Researcher: The target is steroid Delta-isomerase from Mycobacteriales.

Target sequence: MTVEQGTLSEKINATVDAYVEYLTSGTAEQIADLYATDATVEDPIGADLRTTREELIEFYSIITGMDERSATLKWRKVAGDTAVFEFTLVTGTSGMKFEITPIDIMVFDADGKVTSMRAVWEQSDLKQL

Starting minibinder: SIEERVERLIRRMEDQGLPPLAEFFQALVEEILEQGRERGDSPRRVRRRIRYAAWWFEYIVDQAEQ

In silico complex, binder last:
């Protein structure tokens, strides 16, 4: 009897689920673990790329270090090695909250690790709550 | 220095009519500093975390000038 790990599509969906969950309640290290070695993160679109594990941890620590945070998936589409998904992120500190609803474009390797992430949002998308 | 960079960014946000965002960024920097004290982070790690937050907010402010 063969126990088979899921298809690439199943791995990708699991990684997207983990990403959104970890933005709510995980650590920056857990988020960074979803990425392949030397993966690139462009967040938002047009920003300088982040390309090292140290850079990813420091970036995601901004979010995971917030007093309040929640991420809620709105929709996703997965095809081939690529996922595109929209989620709502609320972050807050000192009683101040902001909301943003980016669309992320992620490309994956065969193991379901993210090799490229591009977050589509701009300043006008920020909403003070 | 990172302190000067943070202060310039806060002033830019205030000058551009973004006081709530400036307050949020300042609170974030203070949280990074407090976490560093509680966790024993090195000064280099604390400075790096602040630098990455500043890069993110600087890009946001740059977009607002357009």

Modeller: All structures here, and all verdicts on whether binding rises, falls or holds, are computed rather than measured.

Researcher: What does methionine in place of the binder's Arg49, on helix 3, do?

Modeller: It ranks worse. The arginine only grazes the target's Glu58 and Ser61, yet the mutant cannot be placed reliably. Positive charge near Glu58 may help even without close contact. The starting design remains the reference, our best so far.

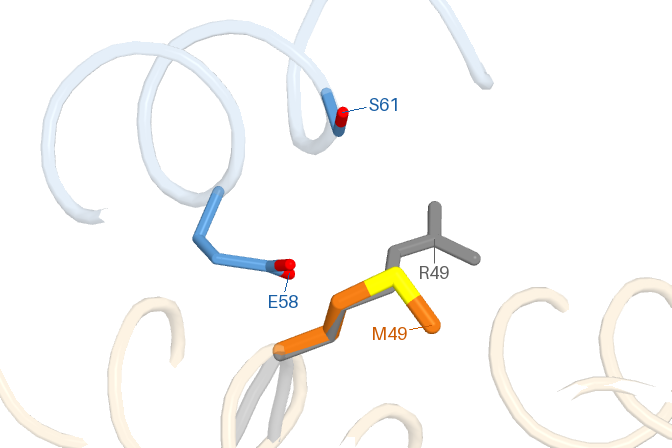
Methionine (orange) in place of Arg49 (gray), overlaid on the reference pose, with target Glu58 and Ser61 in blue. In every panel, a dashed line is a polar contact in that particular model; the text follows the consensus of the predictions, so the two can differ.

Researcher: And alanine in place of Arg49, with isoleucine in place of Ala27 on helix 2?

Modeller: A predicted loss. Ala27 lies at the edge of the target's Thr93, Ser94 and Met96, but the mutant's position is uncertain, so I cannot separate the added bulk from the missing charge.

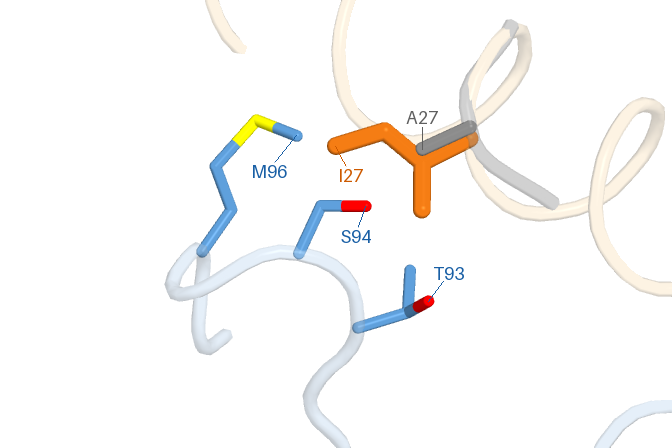
Isoleucine in place of Ala27, overlaid on the reference pose beside target Thr93, Ser94 and Met96.

Researcher: What about lysine in place of Glu31, on helix 2?

Modeller: That ranks far better and becomes the reference. The glutamate puts a negative charge near the target's Asp67, whereas lysine rests against it and forms a salt bridge. Turning repulsion into attraction probably explains the gain. The binder's Trp56 also acquires a hydrogen bond to the backbone of target Asp43.

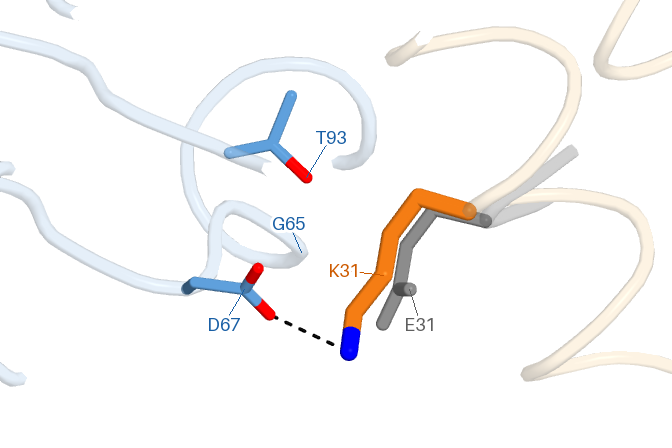
Lysine in place of Glu31, with target Gly65, Asp67 and Thr93.

Researcher: On helix 3, isoleucine in place of Arg48 and histidine in place of Tyr52?

Modeller: The pair ranks worse. Arg48 forms salt bridges with the target's Glu54 and Glu58, while isoleucine merely touches Glu58. Histidine keeps the tyrosine's contacts with target Glu55 and Glu58. The lost charge pairing is the likelier cause, though neither mutation is tested alone.

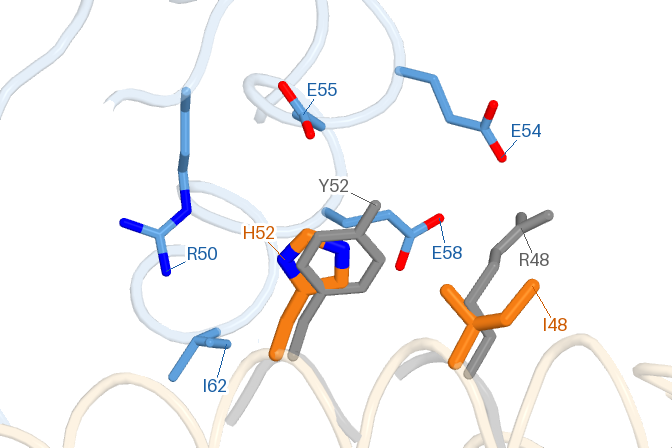
Isoleucine in place of Arg48 and histidine in place of Tyr52, near target Glu54, Glu55 and Glu58.

Researcher: Leucine in place of Arg49, and glutamine in place of Ile60 further along that helix?

Modeller: A large predicted loss, with no dependable binding geometry. In this reference, Arg49 makes a salt bridge to target Glu58, and Ile60 sits against target Pro44, Trp121 and Gln123. Removing the charge and making a hydrophobic contact polar could both hurt.

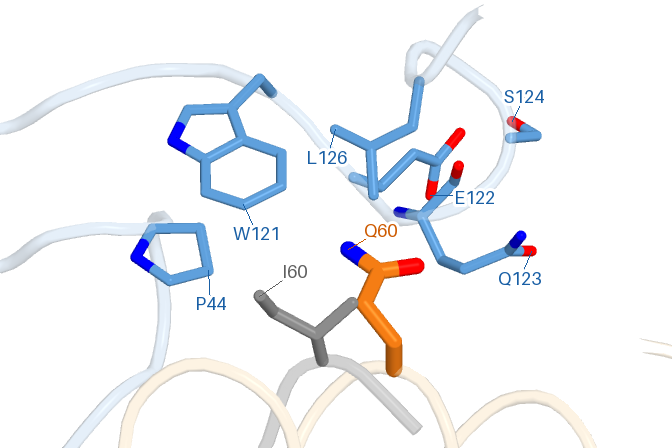
Glutamine in place of Ile60, overlaid on the reference pose near target Pro44, Trp121 and Gln123.

Researcher: How about alanine in place of Pro20 on helix 2, and phenylalanine in place of Tyr59 on helix 3?

Modeller: This mutant ranks better, and both mutations carry forward. Alanine loosens the proline's contact with target Gln128. Phenylalanine still lies against target Pro44, Gly46 and Ala47, but gives up the tyrosine's hydrogen bonds to that loop's backbone. These contacts do not explain the gain, and either mutation could be responsible.

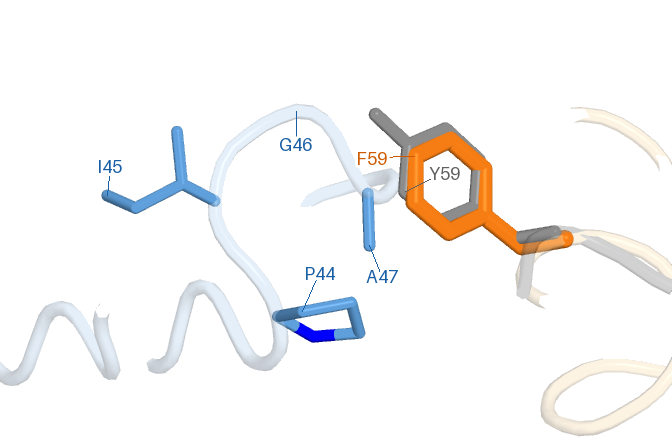
Phenylalanine in place of Tyr59, beside the target loop from Pro44 to Ala47.

Researcher: Then histidine in place of that new Phe59, with valine in place of Ala53 on the same helix?

Modeller: It ranks worse. Histidine keeps the loop contacts and adds hydrogen bonds to the backbone of target Ile45 and Ala47. Valine, like alanine, touches target Ile62. Meanwhile the binder's Phe24 loses target Gly92 and Thr93, so the pair may shift how helix 2 sits.

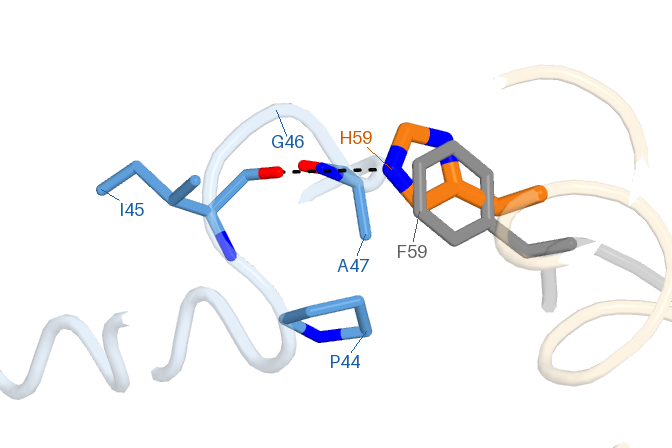
Histidine in place of the binder's Phe59, with target Pro44, Ile45, Gly46 and Ala47.

Researcher: Isoleucine in place of Leu28, on helix 2?

Modeller: The ranking is essentially unchanged, and the reference keeps leucine. Leucine reaches the target's Ile62 and Met66, isoleucine only Ile62. Nearby contacts are both gained and lost, which suggests the site can adjust to a similar hydrophobic side chain.

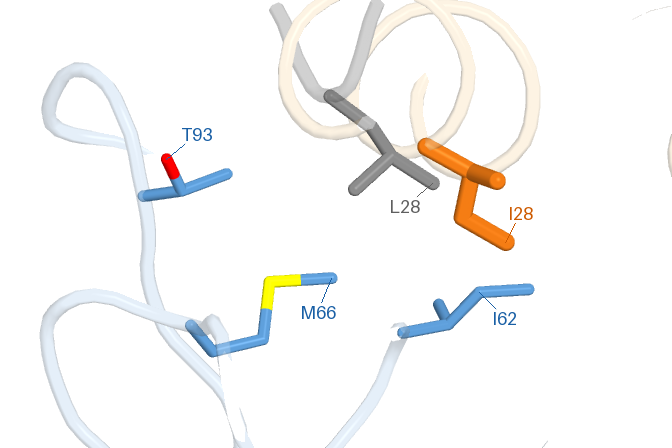
Isoleucine in place of Leu28, with target Ile62, Met66 and Thr93.

Researcher: Serine in place of Ala27?

Modeller: Far worse in the ranking. Alanine only brushes the target's Thr93, Ser94 and Met96, so lost contacts hardly explain why the mutant has no settled placement. Serine's polarity beside Met96, or its weaker preference for helices, may contribute.

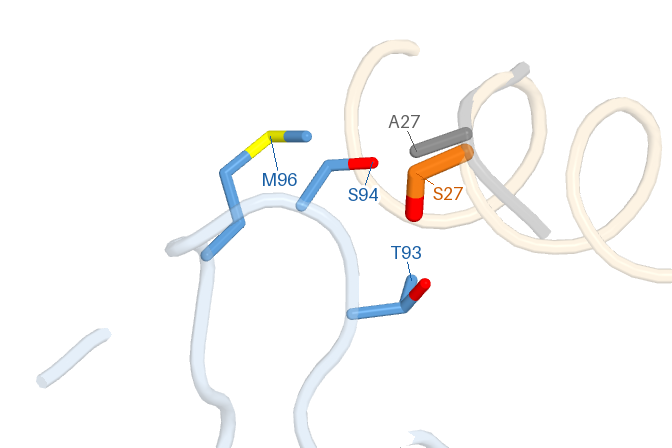
Serine in place of Ala27, overlaid on the reference pose by target Thr93, Ser94 and Met96.

Researcher: What happens with lysine in place of Trp56 and phenylalanine in place of Gln63, both on helix 3?

Modeller: The predicted loss is large, and the new contacts cannot be assigned. Trp56 nestles against the target's Phe59, Ile62 and Trp121 and bonds to its Asp43 backbone, while Gln63 only skims the surface. I suspect the charge entering that hydrophobic site, though the pair leaves this unproven.

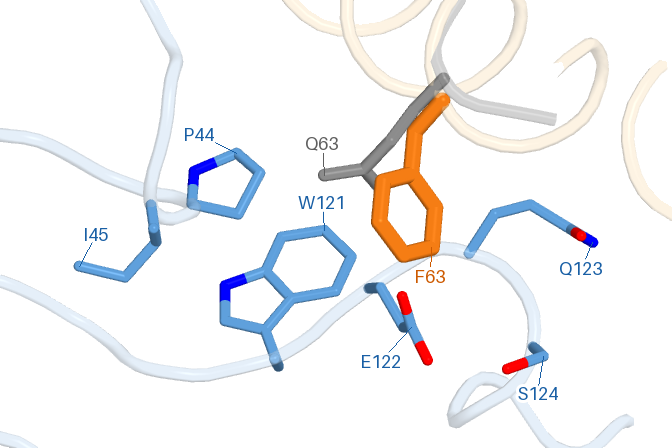
Phenylalanine in place of Gln63, overlaid on the reference pose near target Ile45, Trp121, Glu122 and Gln123.

Researcher: Threonine in place of Lys31, plus phenylalanine in place of Ala64 near the end of helix 3?

Modeller: They rank far worse, without a trustworthy pose. Threonine cannot supply the lysine's salt bridge to target Asp67, and phenylalanine may crowd target Gln123, which the alanine already touches.

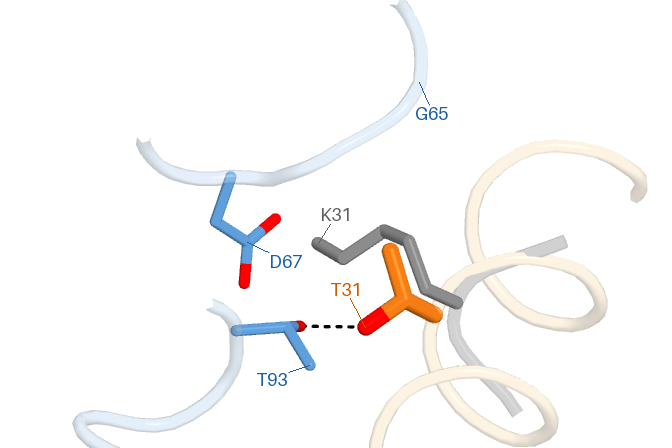
Threonine in place of Lys31, with target Gly65, Asp67 and Thr93.

Researcher: Alanine in place of Phe24 on helix 2, and serine in place of Ala64?

Modeller: Another large predicted loss, with the placement unresolved. Phe24 fits among the target's Met66, Gly92, Thr93, Met96 and Phe98, a space alanine probably leaves empty. Serine beside target Gln123 may add to the cost.

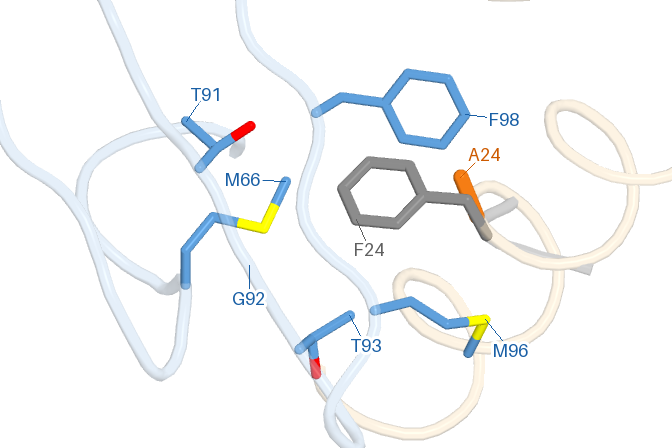
Alanine in place of Phe24, overlaid on the reference pose among target Met66, Thr93, Met96 and Phe98.

Researcher: And tyrosine in place of Phe24, alone?

Modeller: That too ranks far worse. Only a hydroxyl is added, yet no convincing pose emerges. The largely nonpolar site around the ring seems to lack either room or a partner for it.

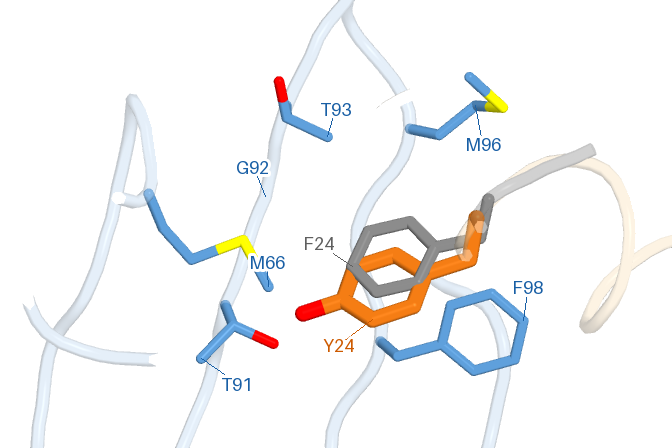
Tyrosine in place of Phe24, overlaid on the reference pose among target Met66, Thr91, Met96 and Phe98.

Researcher: Isoleucine in place of Glu23 on helix 2, with phenylalanine in place of Arg49?

Modeller: Predicted binding falls steeply. Glu23 leans on target Met96 and Arg49 pairs with target Glu58, but where their replacements sit is unclear. Losing the salt bridge would fit the earlier Arg49 mutants, although isoleucine may share the blame.

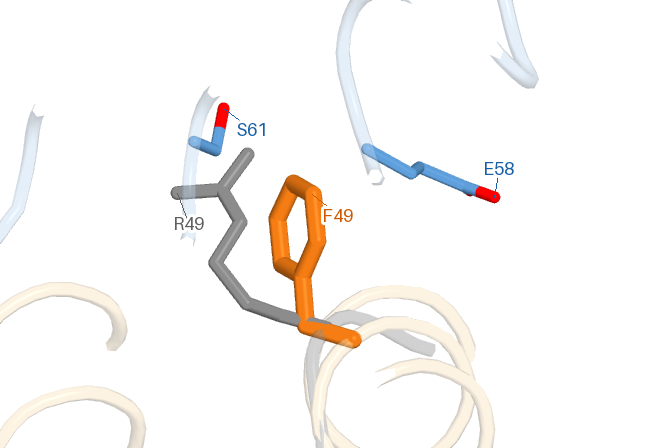
Phenylalanine in place of Arg49, with target Glu58 and Ser61.

Researcher: Leucine in place of Ala27 and asparagine in place of Gln35, both on helix 2?

Modeller: A predicted gain, making this the reference. Leucine settles against the target's Ser94 and Met96, which alanine scarcely reaches, and asparagine preserves the glutamine's hydrogen bond to the backbone of target Gly65. The fuller packing is a plausible cause, but the gain belongs to the pair.

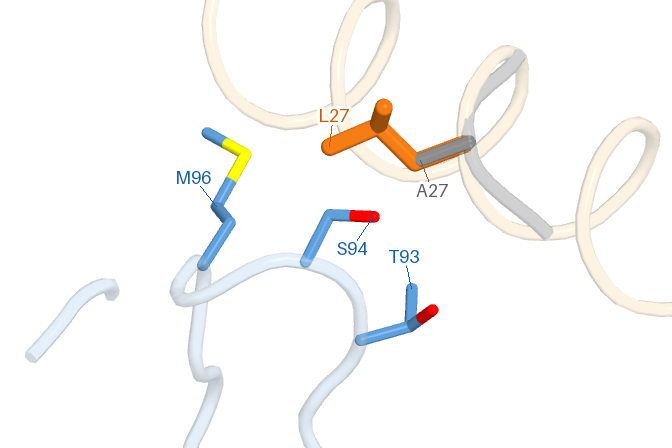
Leucine in place of Ala27, with target Thr93, Ser94 and Met96.

Researcher: What about alanine in place of Leu27, together with isoleucine in place of Tyr52?

Modeller: It ranks worse. Alanine surrenders the leucine's packing. Isoleucine keeps the tyrosine's contact with target Glu58, but trades target Glu55 for target Phe59 and Ile62. Those new hydrophobic contacts apparently do not make up for what is removed.

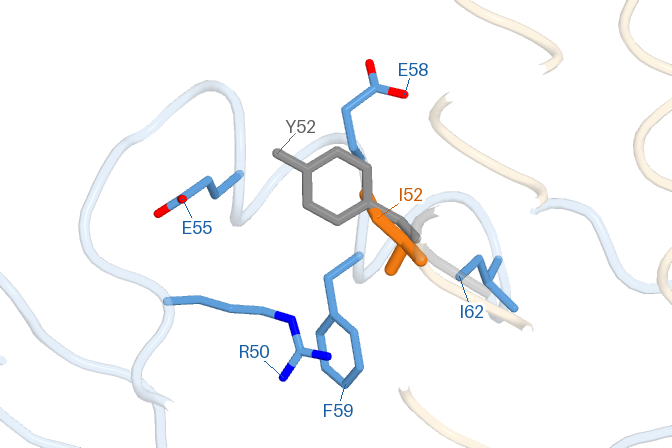
Isoleucine in place of Tyr52, with target Glu55, Glu58, Phe59 and Ile62.

Researcher: Suppose isoleucine in place of Tyr52 comes with valine in place of Ala53 instead?

Modeller: Then the predicted loss is large. Both new side chains touch target Ile62, the tyrosine's contact with target Glu55 goes, and the binder's Trp55 loses its hydrogen bond to target Asp48. Two adjacent beta-branched residues may also suit the helix poorly.

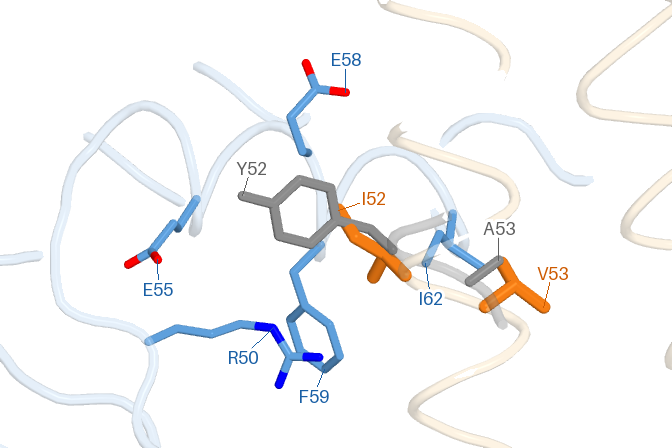
Isoleucine in place of Tyr52 and valine in place of Ala53, near target Glu55, Glu58 and Ile62.

Researcher: Methionine in place of Arg49, with valine in place of Ile60?

Modeller: This ranks worse. Methionine retains contact with target Ser61 but loses the salt bridge to target Glu58. Valine keeps the isoleucine's contacts with target Trp121 and Gln123 and adds Pro44, so the missing charge is the stronger suspect.

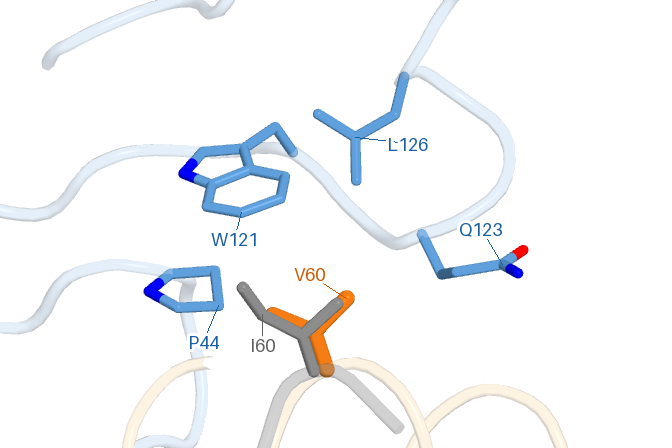
Valine in place of Ile60, with target Pro44, Trp121, Gln123 and Leu126.

Researcher: Which design is best overall?

Modeller: The one carrying Ala20, Leu27, Lys31, Asn35 and Phe59. It ranks far better than the start, and its interface is predicted with confidence.

Final sequence: SIEERVERLIRRMEDQGLPALAEFFQLLVEKILENGRERGDSPRRVRRRIRYAAWWFEFIVDQAEQ

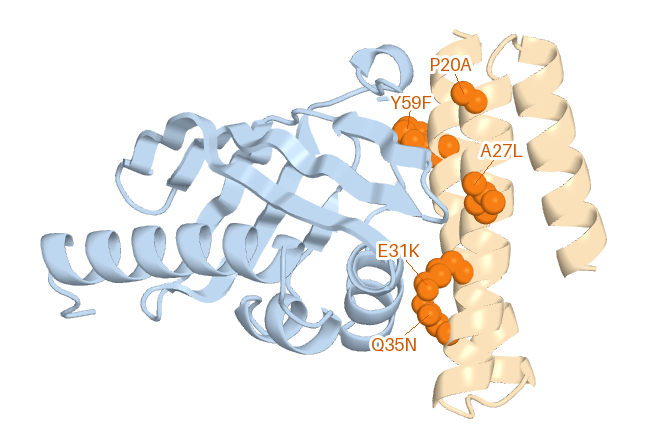
The final complex, with the target pale blue, the binder pale orange and side chains that differ from the start as orange spheres.

Researcher: So what does this target want from a binder?

Modeller: The predictions favor positive charges facing its acidic residues. The clearest case is the binder's Lys31 opposite target Asp67, supported by Arg48 and Arg49 opposite target Glu54 and Glu58.

They also favor two aromatic anchors on the binder: Phe24 among target Met66, Met96 and Phe98, and Trp56 against target Phe59, Ile62 and Trp121. Around these, the preferred binder has leucine at 27, leucine or isoleucine at 28, a backbone-bonding amide at 35, tyrosine at 52, phenylalanine at 59, isoleucine at 60 and small residues at 53 and 64, though much of that rests on paired mutations.

They argue against an acid at binder position 31, an uncharged residue at 49, and a hydroxyl at 24 or 27. Extra contacts or hydrogen bonds do not by themselves ensure a better ranking.